Student: What is the target?

Tutor: It is RuvC from Roseovarius gaetbuli, an enzyme that resolves Holliday junctions in DNA.

Student: Here is the target sequence: MTGLKVLAVAAANRRVGYAYFENWDLVYWTISTKAGEKPLNAVAVTQDLITRFAPDVLVSQKVTPALTKSKNTKKVISAIARTGKQNDLICIAVPRLRKHKNKYEEAEALAKIFPQVADYLPQPRQLHHSKEPRNTVLFEAIALAVTLFEDEDQNLLMAQAMG

And here is the starting 88-residue minibinder: MDEEEERELRREIERLKGMDLEELFREAREILEEYRESGGGSESRASRRYALFPRALVEIAENPEISSPKVRRYAKFALFLMFRSLRR

The two are predicted to dock like this:
Amino acid sequence: MTGLKVLAVAAANRRVGYAYFENWDLVYWTISTKAGEKPLNAVAVTQDLITRFAPDVLVSQKVTPALTKSKNTKKVISAIARTGKQNDLICIAVPRLRKHKNKYEEAEALAKIFPQVADYLPQPRQLHHSKEPRNTVLFEAIALAVTLFEDEDQNLLMAQAMG
Amino acid sequence: MDEEEERELRREIERLKGMDLEELFREAREILEEYRESGGGSESRASRRYALFPRALVEIAENPEISSPKVRRYAKFALFLMFRSLRR
């Protein structure tokens, strides 16, 4: 049976996390520093994945004034979303939803749902450093997809499909 | 499948091909809600809509000659919306 193909994409400082799903199955994931460097690189890497996986839906971060990402990161996010639109994908921009105390607890919860990425969880010692762990952006991408999958009242989907 | 059922399916396919994503989401939500409220009786109007609508969407999604890639993506998304709870 043909399932829904979802490419979820999140950007952070100099990195972009990609997670590809067939329905609820996490099939492929990667972290790209090339895509995080500048918008043109984000377009190229995102286009390669769209060509490779032929997704139906691209899920990305919603750029709002409250989003605390850098200027370059916001431009990367916007370029990714435009790439999805240029390929006639269903494009869903997900606002930040805080369901967990912090990003580490979010990542732990996601790794329970998708054990394939458990090895990417930051080590406890990395949590004491001022720098965000390198793999956090992957879990941010997965969280965007889960937000889409778990939208029980369809309010997010309807709002995004209309906007 | 008899001729009457096949004609009904073809009409539904053509109707759904003309819908945008908002229309599909709204109808999928209405059908699901009505089906749940009916208790799932096999002979009810709600049950007939619940059978016909996703069957037409499957035909659209799986047959590239019927519709454009965009319309097929819409059909797949509407199907996902209706049945995503099966994975909980």

Where does it sit?

Tutor: Its second and fourth helices cover a hydrophobic patch that includes target L4, I90, F149 and L157, bordered by the acidic D56, D88 and E152. All structures and outcomes here are computed, and none is measured.

Student: The first mutant has F25->L in binder helix 2 and K70->R in helix 4. F25 rests on target L157, M158 and A161, while K70 has no steady partner.

Tutor: The pair is expected to enhance affinity and becomes the parent sequence. L25 only grazes target Q154 and M158, but R70 forms a salt bridge with target D88. That charge pairing may explain the gain, though the changes are not separated.

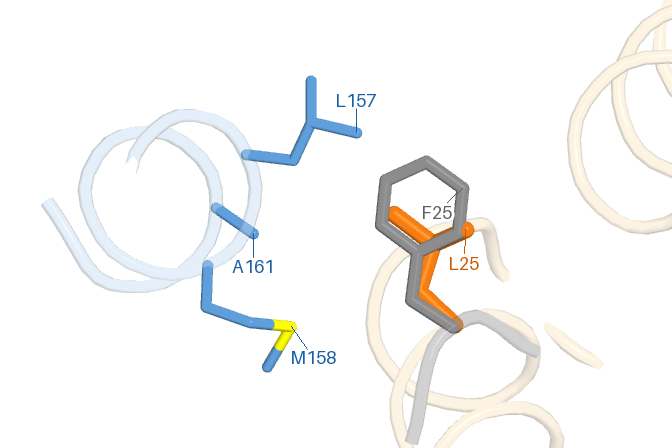
F25->L near target L157, M158 and A161, with the old side chain gray, the new one orange and target residues blue. Only one of the repeated predictions is pictured each time, with dashes for its possible hydrogen bonds; the text counts only contacts that most of the models share.

Student: What about R73->Q with R84->K, both in helix 4? R73 lies against target D56 and bonds to the backbone and carboxylate of D88. R84 touches target W24 and hydrogen-bonds to the backbone of L148, D151 and E152.

Tutor: That is a large predicted loss. Q73 retains only the D56 contact, and K84 only the D151 bond. Glutamine lacks arginine's charge and reach, which may matter beside these aspartates, but either change could contribute.

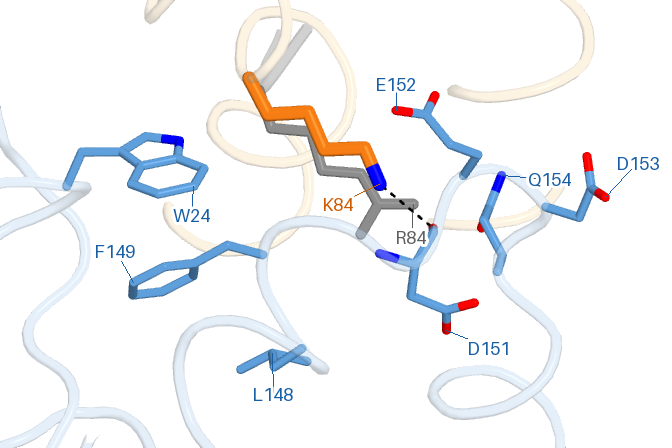
R84->K near target W24, L148, D151 and E152.

Student: Next come V58->W and R70->Y. V58, in helix 3, just brushes target M1, and R70 pairs with target D88.

Tutor: This mutant is predicted to bind much more weakly. W58 settles against M1, and Y70 hydrogen-bonds to D88. A neutral hydroxyl may be a poor substitute for the salt bridge, or the bulky tryptophan may fit badly.

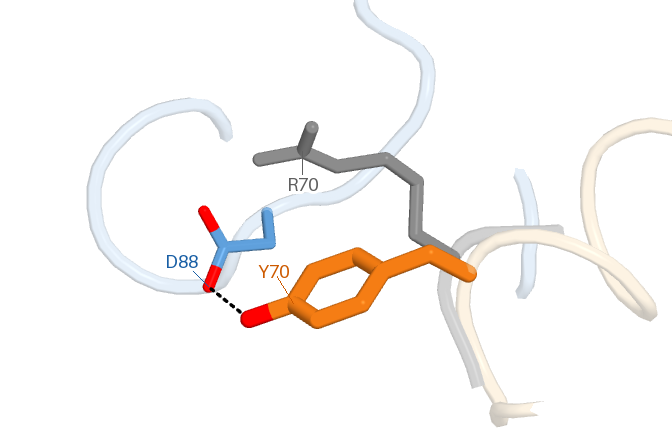
R70->Y beside target D88.

Student: And R73->H with F80->Q? R73 engages target D56 and D88, and F80, in helix 4, nestles among target L4, N23, W24 and F149.

Tutor: The calculation strongly disfavors them. H73 hydrogen-bonds to D56 and touches target L89 and I90, but lets go of D88. Q80 reaches only L4 and W24. A polar amide probably suits this largely hydrophobic spot less well than a ring, though its share of the loss is unknown.

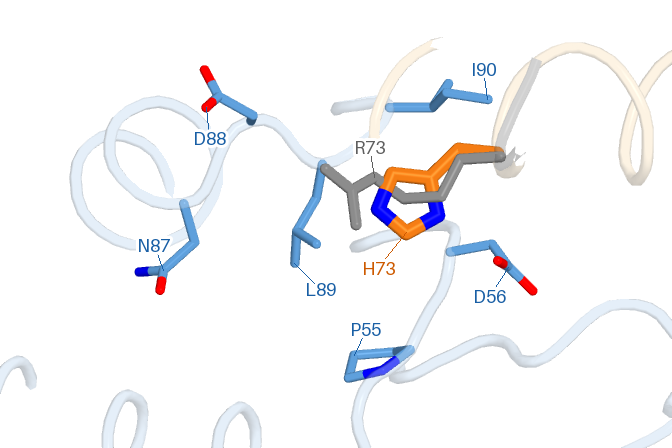
R73->H among target D56, D88, L89 and I90.

Student: How do F77->L and L79->F fare in helix 4? F77 contacts target L4, V57, I90, I92, L148 and L157, whereas L79 hardly reaches target M1.

Tutor: This mutant is predicted to bind more tightly, so it becomes the parent sequence. L77 keeps L4 and I90, and F79 lies against M1. Binder A61 also meets M1, and R73 gains I90. Perhaps the smaller leucine lets the helix seat better while the new ring holds the target's N-terminus, but neither change can take the credit alone.

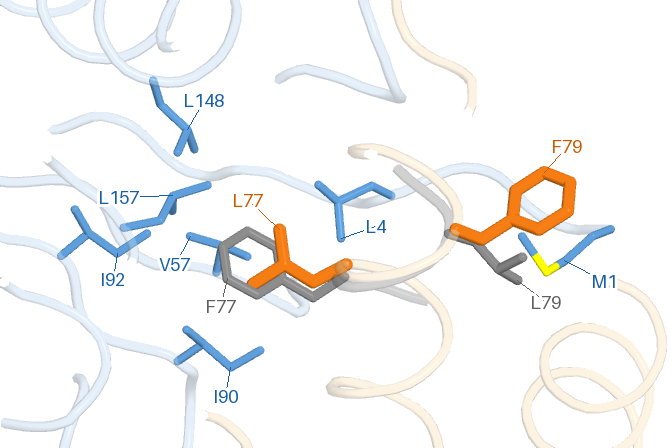
F77->L and L79->F near target M1, L4, V57, I90 and L157.

Student: Consider R73->F with L77->I. R73 now touches target D56 and I90 and bonds to the D88 backbone, and L77 sits on target L4 and I90.

Tutor: They are expected to reduce affinity sharply, and no reliable placement of the binder emerges. Phenylalanine cannot make arginine's hydrogen bond, and beta-branched isoleucine may fit the helix less well, but these explanations are tentative.

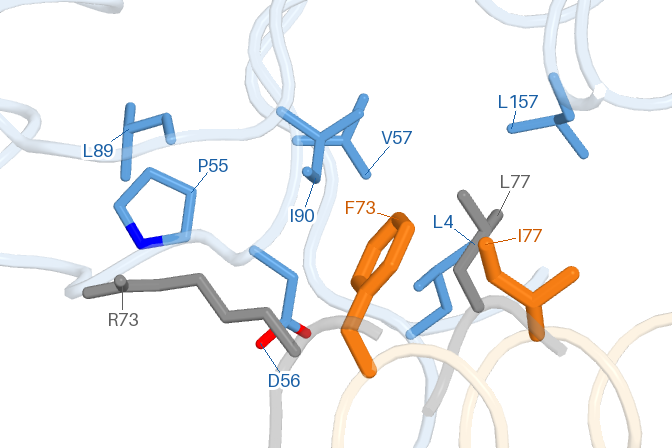
R73->F and L77->I near target L4, D56 and I90.

Student: What of R10->L in helix 1 and S85->R in helix 4? Neither original residue has a lasting target contact.

Tutor: Predicted affinity is about the same, and the parent sequence stays. Neither replacement finds a partner, probably because both positions lie outside the interface.

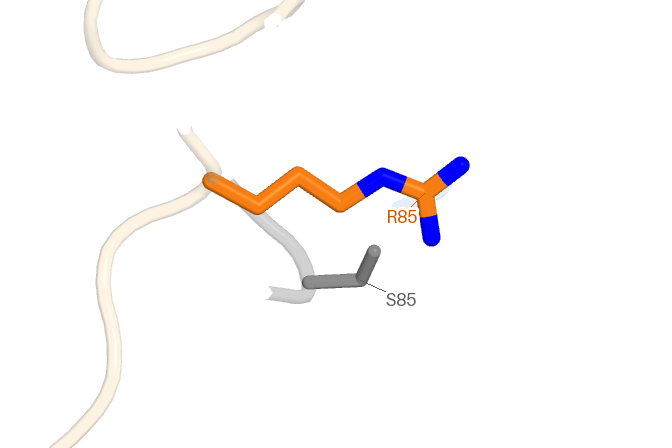
S85->R, with the old binder overlaid on the new pose and no target residue near enough to draw.

Student: Then there is R29->H with R73->T. R29, in helix 2, leans on target Q154, and R73 spans target D56, I90 and the D88 backbone.

Tutor: The predicted loss is large. H29 only skims target E152 and Q154. T73 still touches D56 and I90 but lacks the D88 bond, suggesting that packing alone is insufficient there, although H29 may contribute.

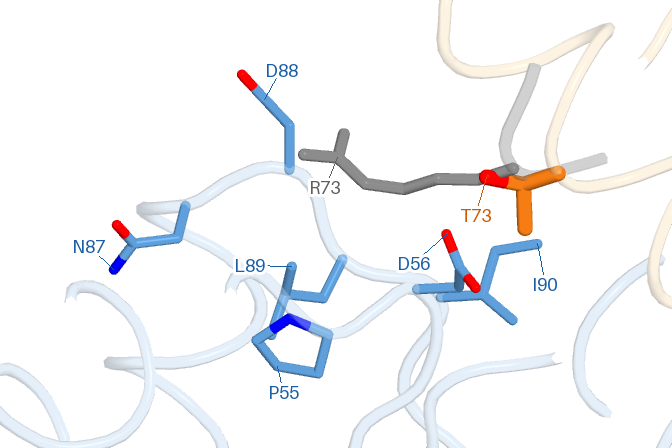
R73->T near target D56, D88 and I90.

Student: How about E62->V and K76->H? E62, in helix 3, bonds to the backbone of target M1. K76, in helix 4, touches target L4, bonds to the G3 backbone and forms a salt bridge with D56.

Tutor: Much weaker binding is predicted, and the model cannot place the binder with confidence. Valine has no hydrogen-bonding side chain, and histidine is shorter than lysine and mostly uncharged, so both polar attachments are plausibly lost.

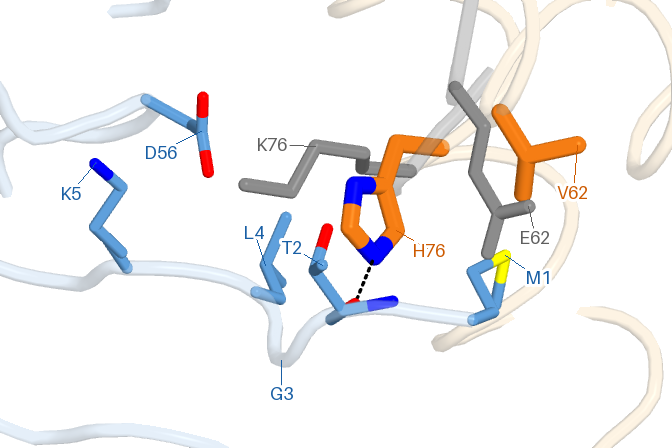
K76->H and E62->V near target M1, G3, L4 and D56.

Student: Suppose R73->V accompanies F80->M. R73 holds target D56, I90 and D88, and F80 meets target L4, N23, W24 and F149.

Tutor: This mutant is heavily disfavored by the calculation. V73 touches only D56, and M80 keeps L4 and W24 but loses N23 and F149. Methionine is hydrophobic yet lacks the ring's broad face. That may matter, as may the missing D88 bond.

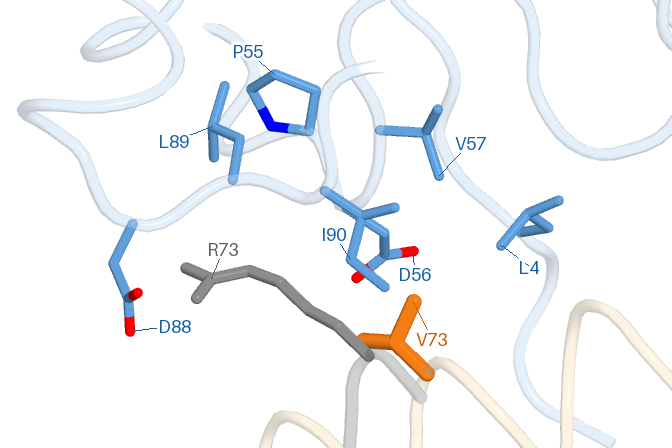
R73->V near target D56, D88 and I90.

Student: What happens with K76->Q and R88->D? K76 engages target G3, L4 and D56, while binder R88, at the C-terminus, rests on target W24.

Tutor: Expect a steep reduction in predicted affinity. Q76 hydrogen-bonds to target T2 in place of lysine's contacts, and binder D88 has no steady partner. Both changes make the binder more negative beside an acidic surface, a likely cost along with the lost salt bridge.

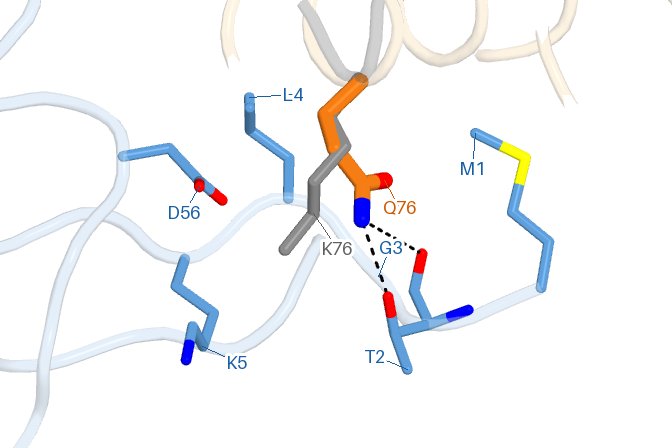
K76->Q near target T2, G3, L4 and D56.

Student: And R73->I with F80->V? R73 again starts on target D56, I90 and D88, and F80 on target L4, N23, W24 and F149.

Tutor: The result is a large predicted loss, with no dependable model of the complex. Presumably isoleucine cannot replace the polar bond, and valine is too small to fill the ring's place.

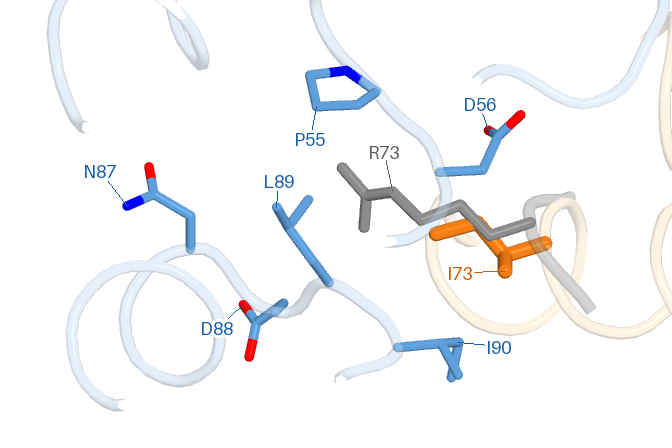
R73->I near target D56, D88 and I90.

Student: Take R29->W with R84->N. R29 touches target Q154, and R84 lies on target E152 and bonds to the backbone of D151 and E152.

Tutor: The calculation shows no clear preference, so the parent sequence stands. W29 lies against target D153 and Q154, and N84 bonds to the backbone of target F149. Arginine thus seems replaceable at both positions, which points toward position 73 in the earlier mutants containing R84->K or R29->H.

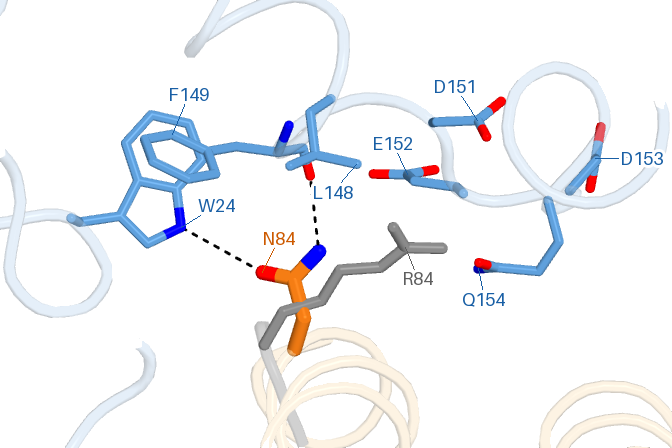
R84->N near target F149, D151 and E152.

Student: What about E22->A in helix 2 and P54->A in helix 3? E22 touches target M162, and P54 has no steady contact.

Tutor: Expected affinity hardly moves, and neither is kept. A22 meets target A161 instead, while A54 stays out of contact. Trading one peripheral contact for another apparently matters little.

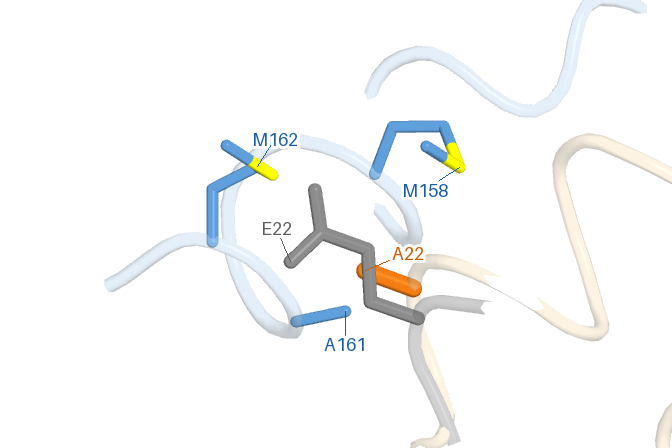
E22->A near target M158, A161 and M162.

Student: And R26->Q with R84->H? R26, in helix 2, rests on target M158, and R84 bonds to the backbone of target D151 and E152.

Tutor: There is no appreciable predicted gain or loss, so these are not carried forward. Q26 preserves the M158 contact, and H84 hydrogen-bonds through its backbone to target W24. Neither position appears to need a positive charge.

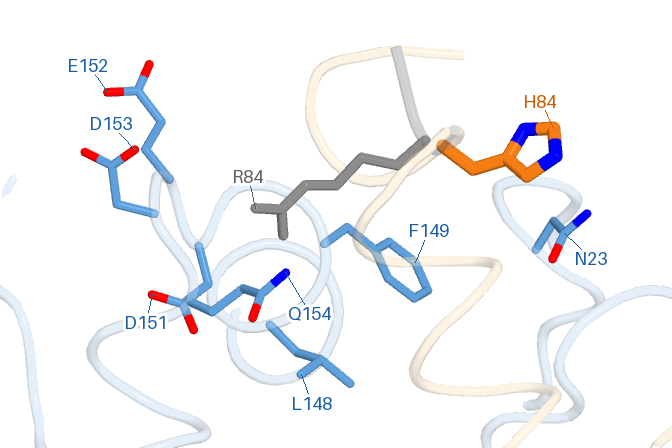
R84->H near target F149, D151 and E152.

Student: Which design is best overall?

Tutor: The one carrying F25->L, K70->R, F77->L and L79->F. It has a confidently modelled interface and is predicted to bind more tightly than the start.

Its sequence is: MDEEEERELRREIERLKGMDLEELLREAREILEEYRESGGGSESRASRRYALFPRALVEIAENPEISSPRVRRYAKLAFFLMFRSLRR

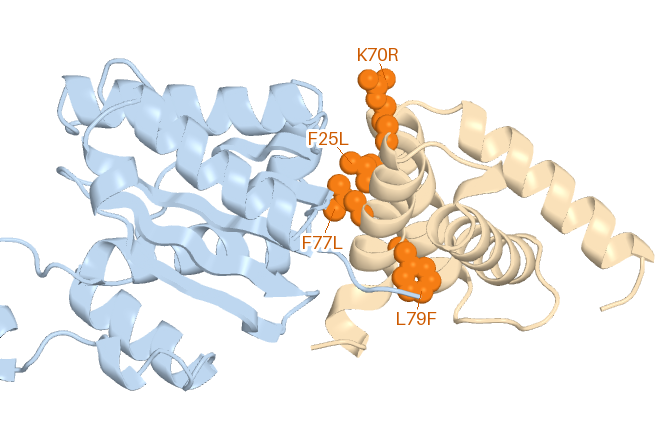
The final complex, with the target pale blue, the binder pale orange and side chains that differ from the start as orange spheres.

Student: So what does this target want from a binder?

Tutor: The predictions favor a helix with hydrophobic side chains flanked by long, positive ones. Binder L77 covers target L4 and I90, F80 fits among target L4, N23, W24 and F149, and F79 lies on target M1. Along the acidic edge, binder R70 pairs with target D88, R73 bonds to its backbone, and K76 pairs with target D56.

They argue against shortening or neutralizing those basic residues, especially R73, whose every replacement accompanies a large predicted loss. They also favor keeping the ring at 80, though it only ever changes together with R73. Since all the changes come in pairs, these assignments are inferences. Binder positions 22, 26, 29 and 84 appear more tolerant, despite touching the target.